The target was a bacterial HMA domain-containing protein: MKKEVLRVSGMDCPSCAKDIEKTVAKLNGVEKAEVNFIAEKLTVTYDDSQLPREKIEENLKKIGHPVVK

The starting binder was a nanobody: EVQLVESGGGVVQPGGSLRLSCAASGFTIIDYDMYWYRQAAGIERELIASIKSDGRIKYVDSVKGRFTISRDNSENTMYLQMNSLRAEDTGLYYCTADDLRIPYTASEDDLLYWGQGTLVTVSS

Here is the predicted structure of the unmutated complex.
């Protein structure tokens, strides 16, 4: 299990934070996903042997919330 | 060496005002996301206000309308104007800076530089 904090763009409202949590939590290999709306950060705990970080990033981009580098 | 130095804390009566300053050195604050946290005795630190590098500002509901975050890029300093202070606002106030060059980490603390804090006491 790997735990990472990602900076996520486009988090303009509290419902956006919930959409991000729900989308990431549904991915196979994700144990936990929590968003801090004020910090605009996603904390994700996942099995990186099953789910590469790049897939998490792709899913966030698809829903309009790409990771900020 | 990155340093954040908070100042402006003190003792005030309820309804009073304080302005906190966070002087940054070792980096340019316009390029960083900056935050204010506070910690009351026996409670975990709470993120209360943010100003992003692009100028976007957010507050938690408990301070919205009373506190104003701002920055002066020419002085490389962030501020927190605190009005209508309440006893519940008592605590140690920290400024933080998010090192945007670090894209991923196992802990939010690894992303943040922290000041040492300035104490705010609101008492009647």
């Amino acid at each position: 299990m790997k735990k990472e904090v990602l900076r996520v763009s486009g988090m303009d409202c509290p419902s956006c934070a919930k959409d991000i949590e729900k989308t990431v939590a549904k991915l196979n290999g994700v144990e936990k996903a929590e968003v801090n709306f004020i910090a605009e950060k996603l904390t994700v705990t996942y099995d990186d042997s099953q789910l590469p970080r790049e897939k998490i990033e792709e899913n966030l981009k698809k829903i309009g919330h790409p990771v900020v580098k | 060496e990155v340093q954040l130095v908070e100042s402006g804390g003190g003792v005030v009566q309820p309804g009073g005002s304080l302005r906190l300053s966070c002087a940054a050195s070792g980096f340019t604050i316009i390029d960083y996301d900056m935050y204010w946290y506070r910690q009351a005795a026996g409670i975990e630190r709470e993120l209360i206000a943010s100003i992003k590098s692009d100028g976007r500002i957010k507050y938690v509901d408990s301070v919205k309308g009373r506190f104003t975050i701002s920055r002066d890029n020419s002085e490389n300093t962030m501020y927190l104007q605190m009005n209508s202070l309440r006893a519940e606002d008592t605590g140690l106030y920290y400024c933080t800076a998010d090192d945007l060059r670090i894209p991923y980490t196992a802990s939010e603390d690894d992303l943040l530089y922290w000041g040492q804090g300035t104490l705010v006491t609101v008492s009647s």

The site ran along the target's strand from K3 to R7 and across its N36 to K41 segment. The nanobody's CDR3 loop covered target V5, R7 and K41, while CDR2 met target I38 and E40. Below, residues belong to the binder unless labelled as the target's, and numbering is sequential along each chain, not by an antibody scheme.

All structures and binding effects here were computed, and none was tested experimentally. Each round mutated the working design, the best so far, and only predicted improvements were carried forward.

## Round 1

Y59→F + D99→G produced much looser predicted binding than the starting design. Y59 had only grazed target I38, while D99's backbone had hydrogen-bonded to target R7. The variant had no reliable pose. Glycine can make that backbone bond but may have left CDR3 too flexible.

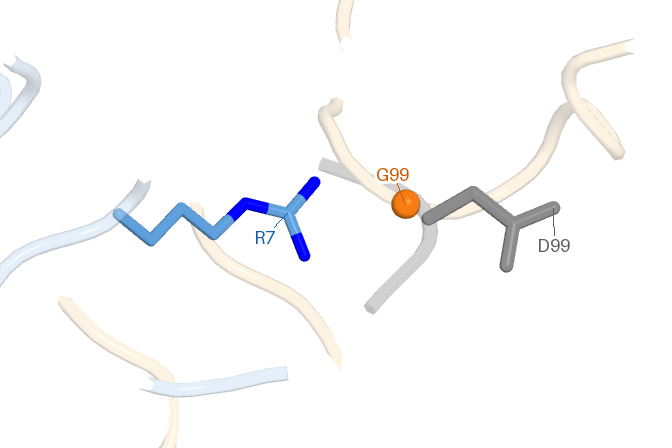
D99→G beside target R7, with the old side chain gray, the new one orange and target residues blue. In every panel, a dashed line is a polar contact in that particular model; a bond that most other predictions lack is treated as absent in the text.

## Round 2

The L100→W + I102→W variant's predicted affinity decreased. L100 had rested against target R7, and I102's backbone had hydrogen-bonded to it. No dependable complex emerged, perhaps because the bulky indole rings crowded that arginine.

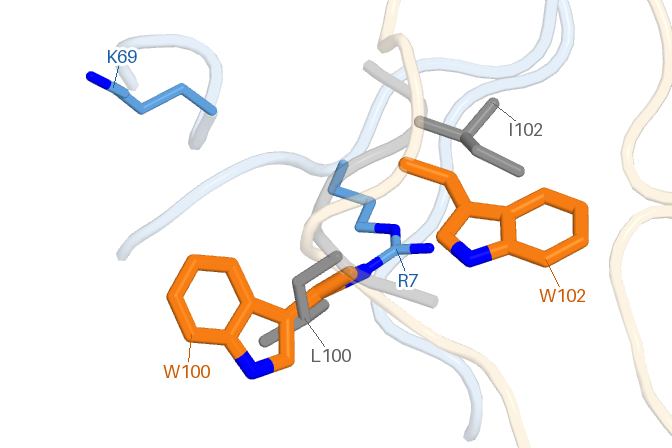
L100→W + I102→W with target R7 and K69.

## Round 3

Per the model, D98→T + L111→V greatly impaired recognition. D98 had formed salt bridges with target R7 and K41, and L111 had lain against both and target V5. The variant could not be placed confidently. Lost charge and shorter hydrophobic reach were both plausible causes.

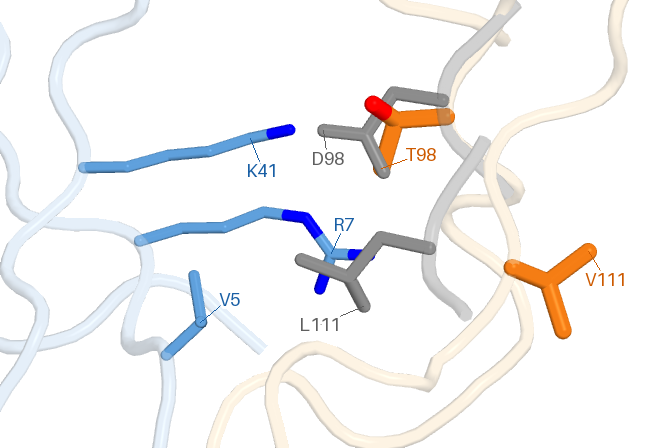
D98→T + L111→V, overlaid on the earlier pose, with target V5, R7 and K41.

## Round 4

Following D99→A + L100→E, the target was predicted to be bound far worse. Both original residues had engaged target R7, and their replacements' contacts were uncertain. Glutamate can pair with arginine, but may have substituted poorly for leucine's nonpolar packing.

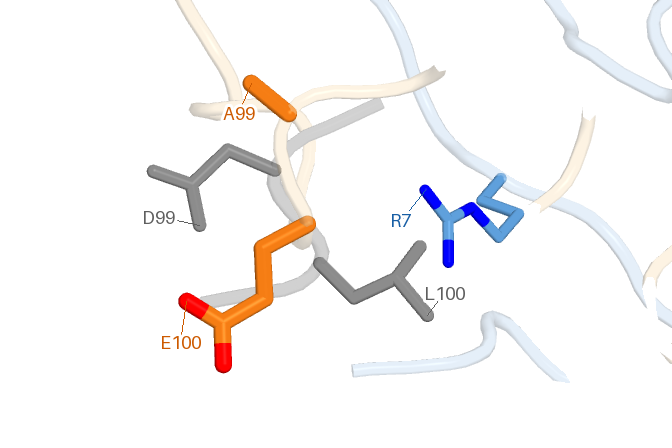
D99→A + L100→E beside target R7.

## Round 5

I29→V + L111→M produced much tighter predicted binding, and both entered the working design. Position 29 made no lasting contact before or after. M111 kept the packing against target V5, R7 and K41 and added a backbone hydrogen bond to that arginine, suggesting that flexible methionine fitted better, though its effect was not isolated.

Elsewhere, K52 traded its bond to target A39's backbone for a salt bridge with target E40, and R56 paired with target D12. E108 exchanged its salt bridge with target K41 for a hydrogen bond to target N36.

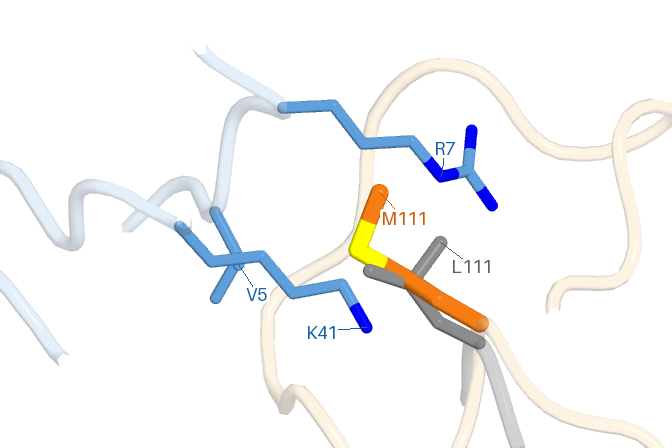
L111→M with target V5, R7 and K41.

## Round 6

The D99→E + L112→F variant's computed affinity fell sharply, leaving no trustworthy pose. D99 had bonded to target R7 through its backbone, and L112 had only brushed target K41. These contacts did not explain so large a loss.

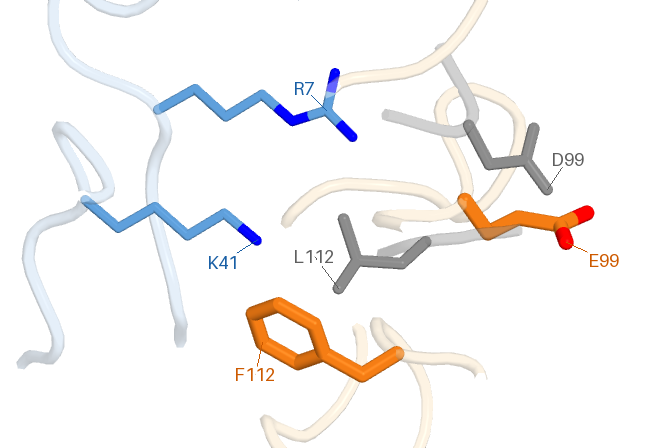
D99→E + L112→F with target R7 and K41.

## Round 7

Per the model, Y35→N + Y59→W impaired recognition. N35 lost tyrosine's packing against target A39, while W59 still only skimmed target I38. Salt bridges from K52 and R56 to target E40 and D12, respectively, also disappeared. Asparagine was probably too short to replace the ring.

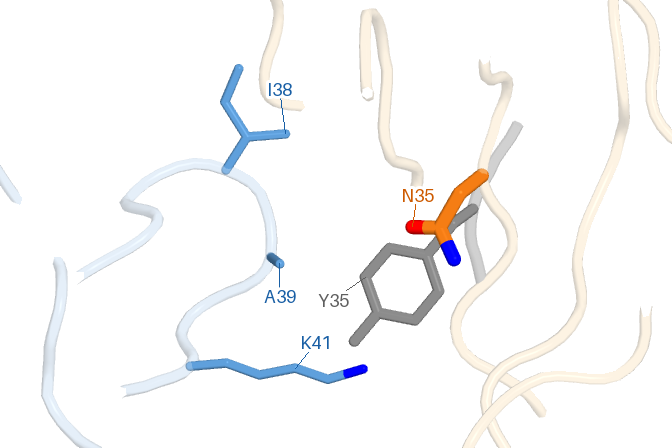
Y35→N with target I38, A39 and K41.

## Round 8

Following M111→F + L112→T, the target was expected to be bound far worse than by the working design. No convincing arrangement emerged. A rigid ring may have fitted badly where methionine had nestled among target V5, R7 and K41, although replacing the peripheral L112 could also have mattered.

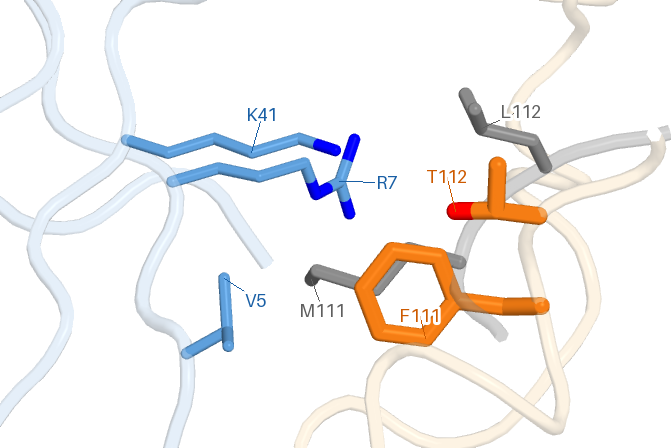
M111→F + L112→T with target V5, R7 and K41.

## Round 9

D98→G + Y104→V produced much looser modelled binding, without a reliable pose. Y104 had packed against target L6 and R53 and hydrogen-bonded to target E57 and K69. Valine lacked its reach and hydroxyl, and glycine lacked the charge that had complemented target R7 and K41. Either loss could have been costly.

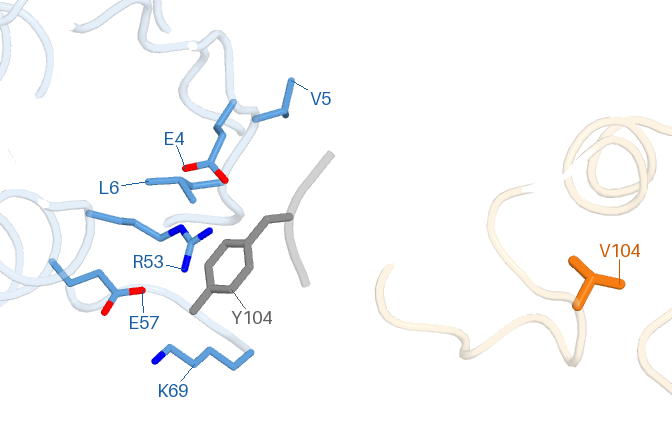
Y104→V, overlaid on the earlier pose, with target L6, R53, E57 and K69.

## Round 10

The D98→G + Y104→N variant's predicted affinity dropped steeply, and its placement was again uncertain. Asparagine offered hydrogen bonding but no ring to lay against target L6 and R53. Because this round also removed D98, tyrosine's own contribution remained unresolved.

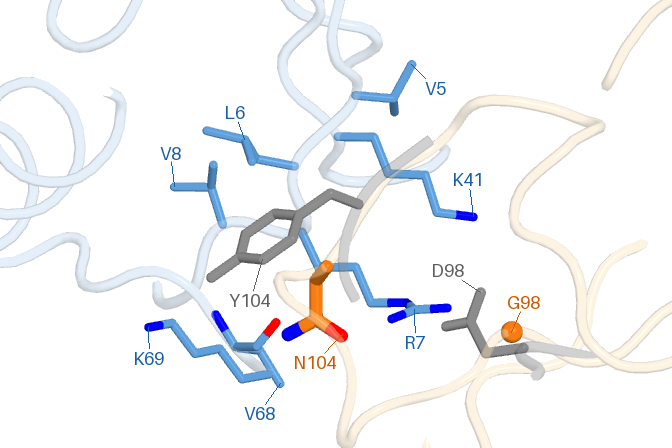
D98→G + Y104→N, overlaid on the earlier pose, with target L6, R7, K41 and K69.

## Round 11

Per the model, T105→A + S107→N enhanced recognition, and both joined the working design. A105 retained the main-chain hydrogen bond with target V5, which needed no side-chain atoms. S107 had scarcely reached that valine, whereas the longer N107 hydrogen-bonded to target K3. That bond was a plausible source of the gain, though alanine may have contributed.

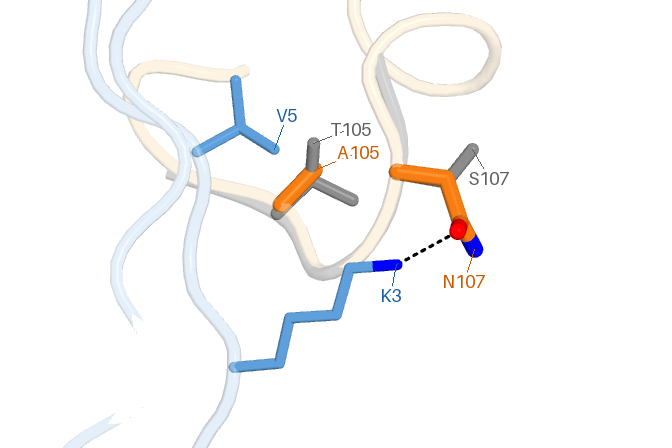
T105→A + S107→N with target K3 and V5.

## Round 12

Following K52→T + Y59→K, the target was predicted to be held far more weakly. K52 had leaned on target E40, and Y59 had lightly touched target I38. The new contacts were unresolved, but removing a long, positive side chain beside glutamate may have hurt.

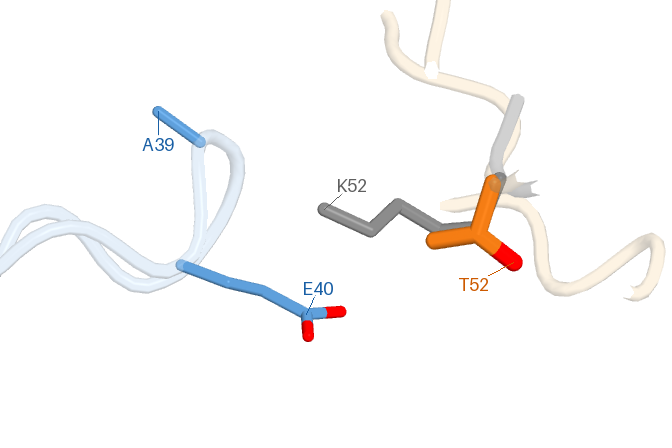
K52→T, overlaid on the earlier pose, with target A39 and E40.

## Round 13

K52→S + K58→Y produced much looser predicted binding and no dependable complex. K58 had hydrogen-bonded to the backbones of target M11 and F37, packed along target F37 and I38, and formed a salt bridge with target E40. Losing both lysines probably left that glutamate poorly complemented.

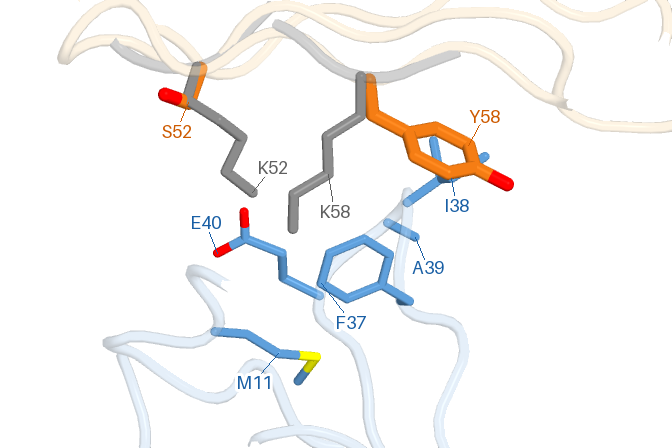
K52→S + K58→Y, overlaid on the earlier pose, with target M11, F37, I38 and E40.

## Round 14

The N107→D + M111→A variant's modelled affinity decreased. D107 turned the hydrogen bond with target K3 into a salt bridge. A111, however, gave up methionine's packing and backbone bond, hardly reaching target R7, and Y35 lost a hydrogen bond to target K41. The losses apparently outweighed the new charge pair.

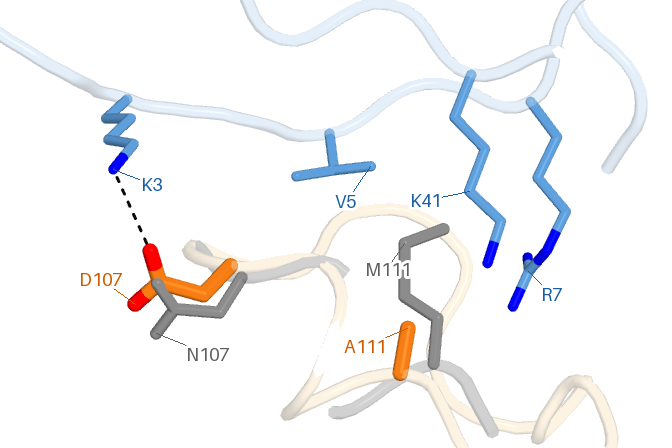
N107→D + M111→A with target K3, V5, R7 and K41.

## Round 15

Per the model, A105→V + M111→L severely impaired recognition. V105 added packing against target V5, but L111 lacked the backbone bond to target R7, and Y104 lost its bonds to target E57 and K69. This fitted a preference for methionine, though branched valine might also have shifted the loop.

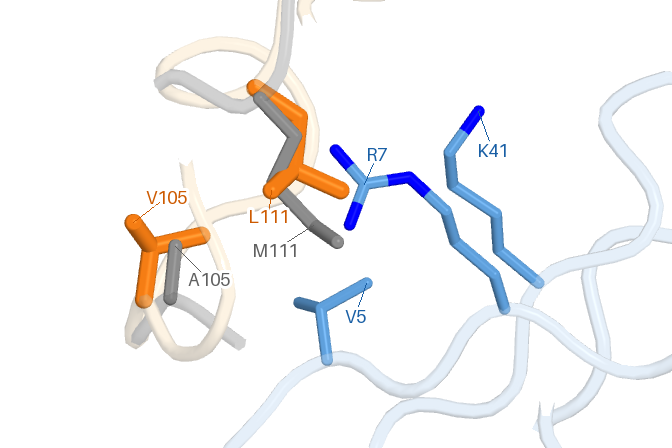
A105→V + M111→L with target V5, R7 and K41.

## Round 16

Following Y59→R + E108→T, the target was expected to be bound far worse. Position 59 stayed marginal. E108 had lain across target V5, N36 and K41, hydrogen-bonding to the asparagine, whereas T108 merely grazed the valine. Threonine was probably too short, and Y35, R56 and D98 also lost contacts.

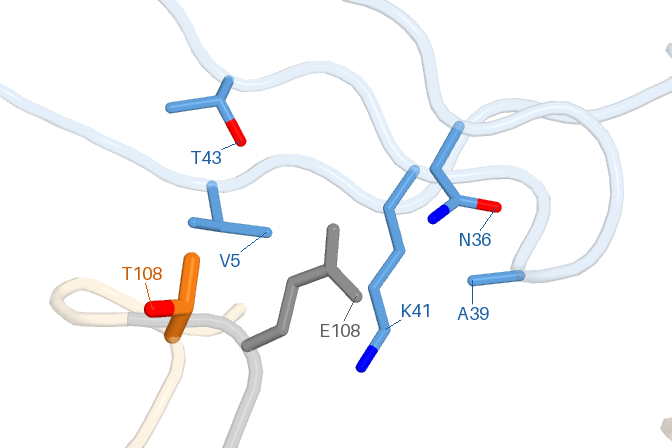
E108→T with target V5, N36 and K41.

## Round 17

D98→E + A105→L produced much looser computed binding. E98 kept the salt bridges but no longer packed against target R7, while L105 gained packing against target V5 and R7. Y35's bond to target K41 and R56's bridge to target D12 vanished, suggesting that the longer side chains displaced the wider interface.

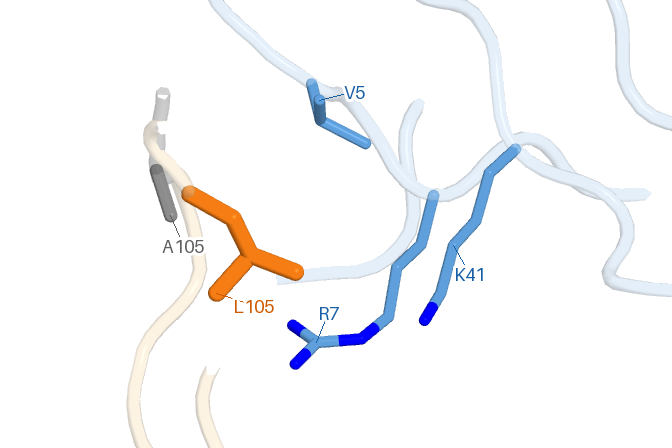
A105→L with target V5, R7 and K41.

## Round 18

The Y35→H + L112→Y variant's predicted affinity decreased. Y112 gained packing against target K41, but H35 lost tyrosine's hydrogen bond to that lysine and its packing against target A39. As in round 7, K52 replaced S50 in bonding to target I38's backbone, so shortening residue 35 may have altered the fit of CDR2.

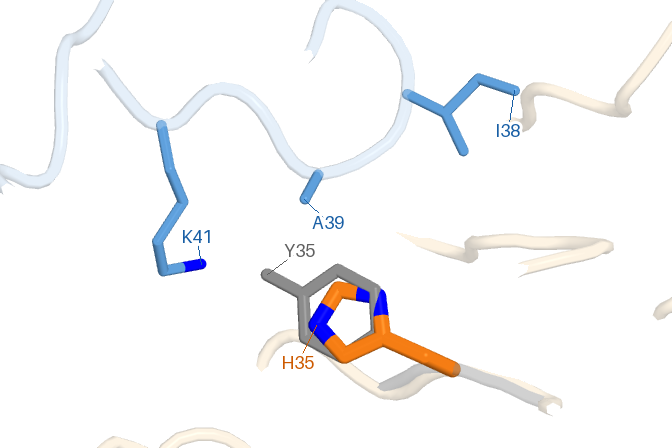
Y35→H with target I38, A39 and K41.

## What the predictions favored

The best design, predicted to bind far better than the start, carried I29→V + T105→A + S107→N + L111→M: EVQLVESGGGVVQPGGSLRLSCAASGFTVIDYDMYWYRQAAGIERELIASIKSDGRIKYVDSVKGRFTISRDNSENTMYLQMNSLRAEDTGLYYCTADDLRIPYAANEDDMLYWGQGTLVTVSS

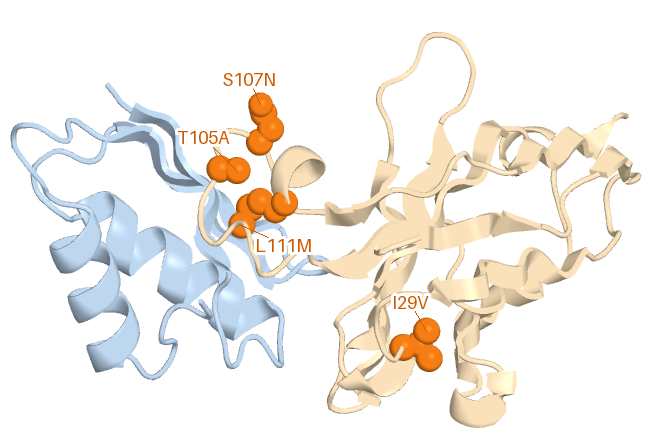
The final complex, with the target pale blue, the binder pale orange and side chains that differ from the start as orange spheres.

The predictions favored a binder that enclosed target R7 and K41 with a short acid at 98, leucine at 100 and flexible methionine at 111, supported by backbone bonds from 99 and 102. Along the rest of CDR3, they favored tyrosine at 104, a small residue at 105, a hydrogen-bond partner for target K3 at 107, and glutamate's reach at 108. Around target I38, A39, E40 and D12, they favored Y35 and L47 for packing, S50 for hydrogen bonding, and long, positive side chains at 52, 56 and 58.

They disfavored variants that removed these charges, replaced D99, shortened 35, 104 or 108, enlarged 105, or put aromatic rings at 100, 102 or 111. Because mutations came in pairs, each single-position preference remained an inference. An added local contact did not improve predicted binding when it came at the expense of the surrounding network.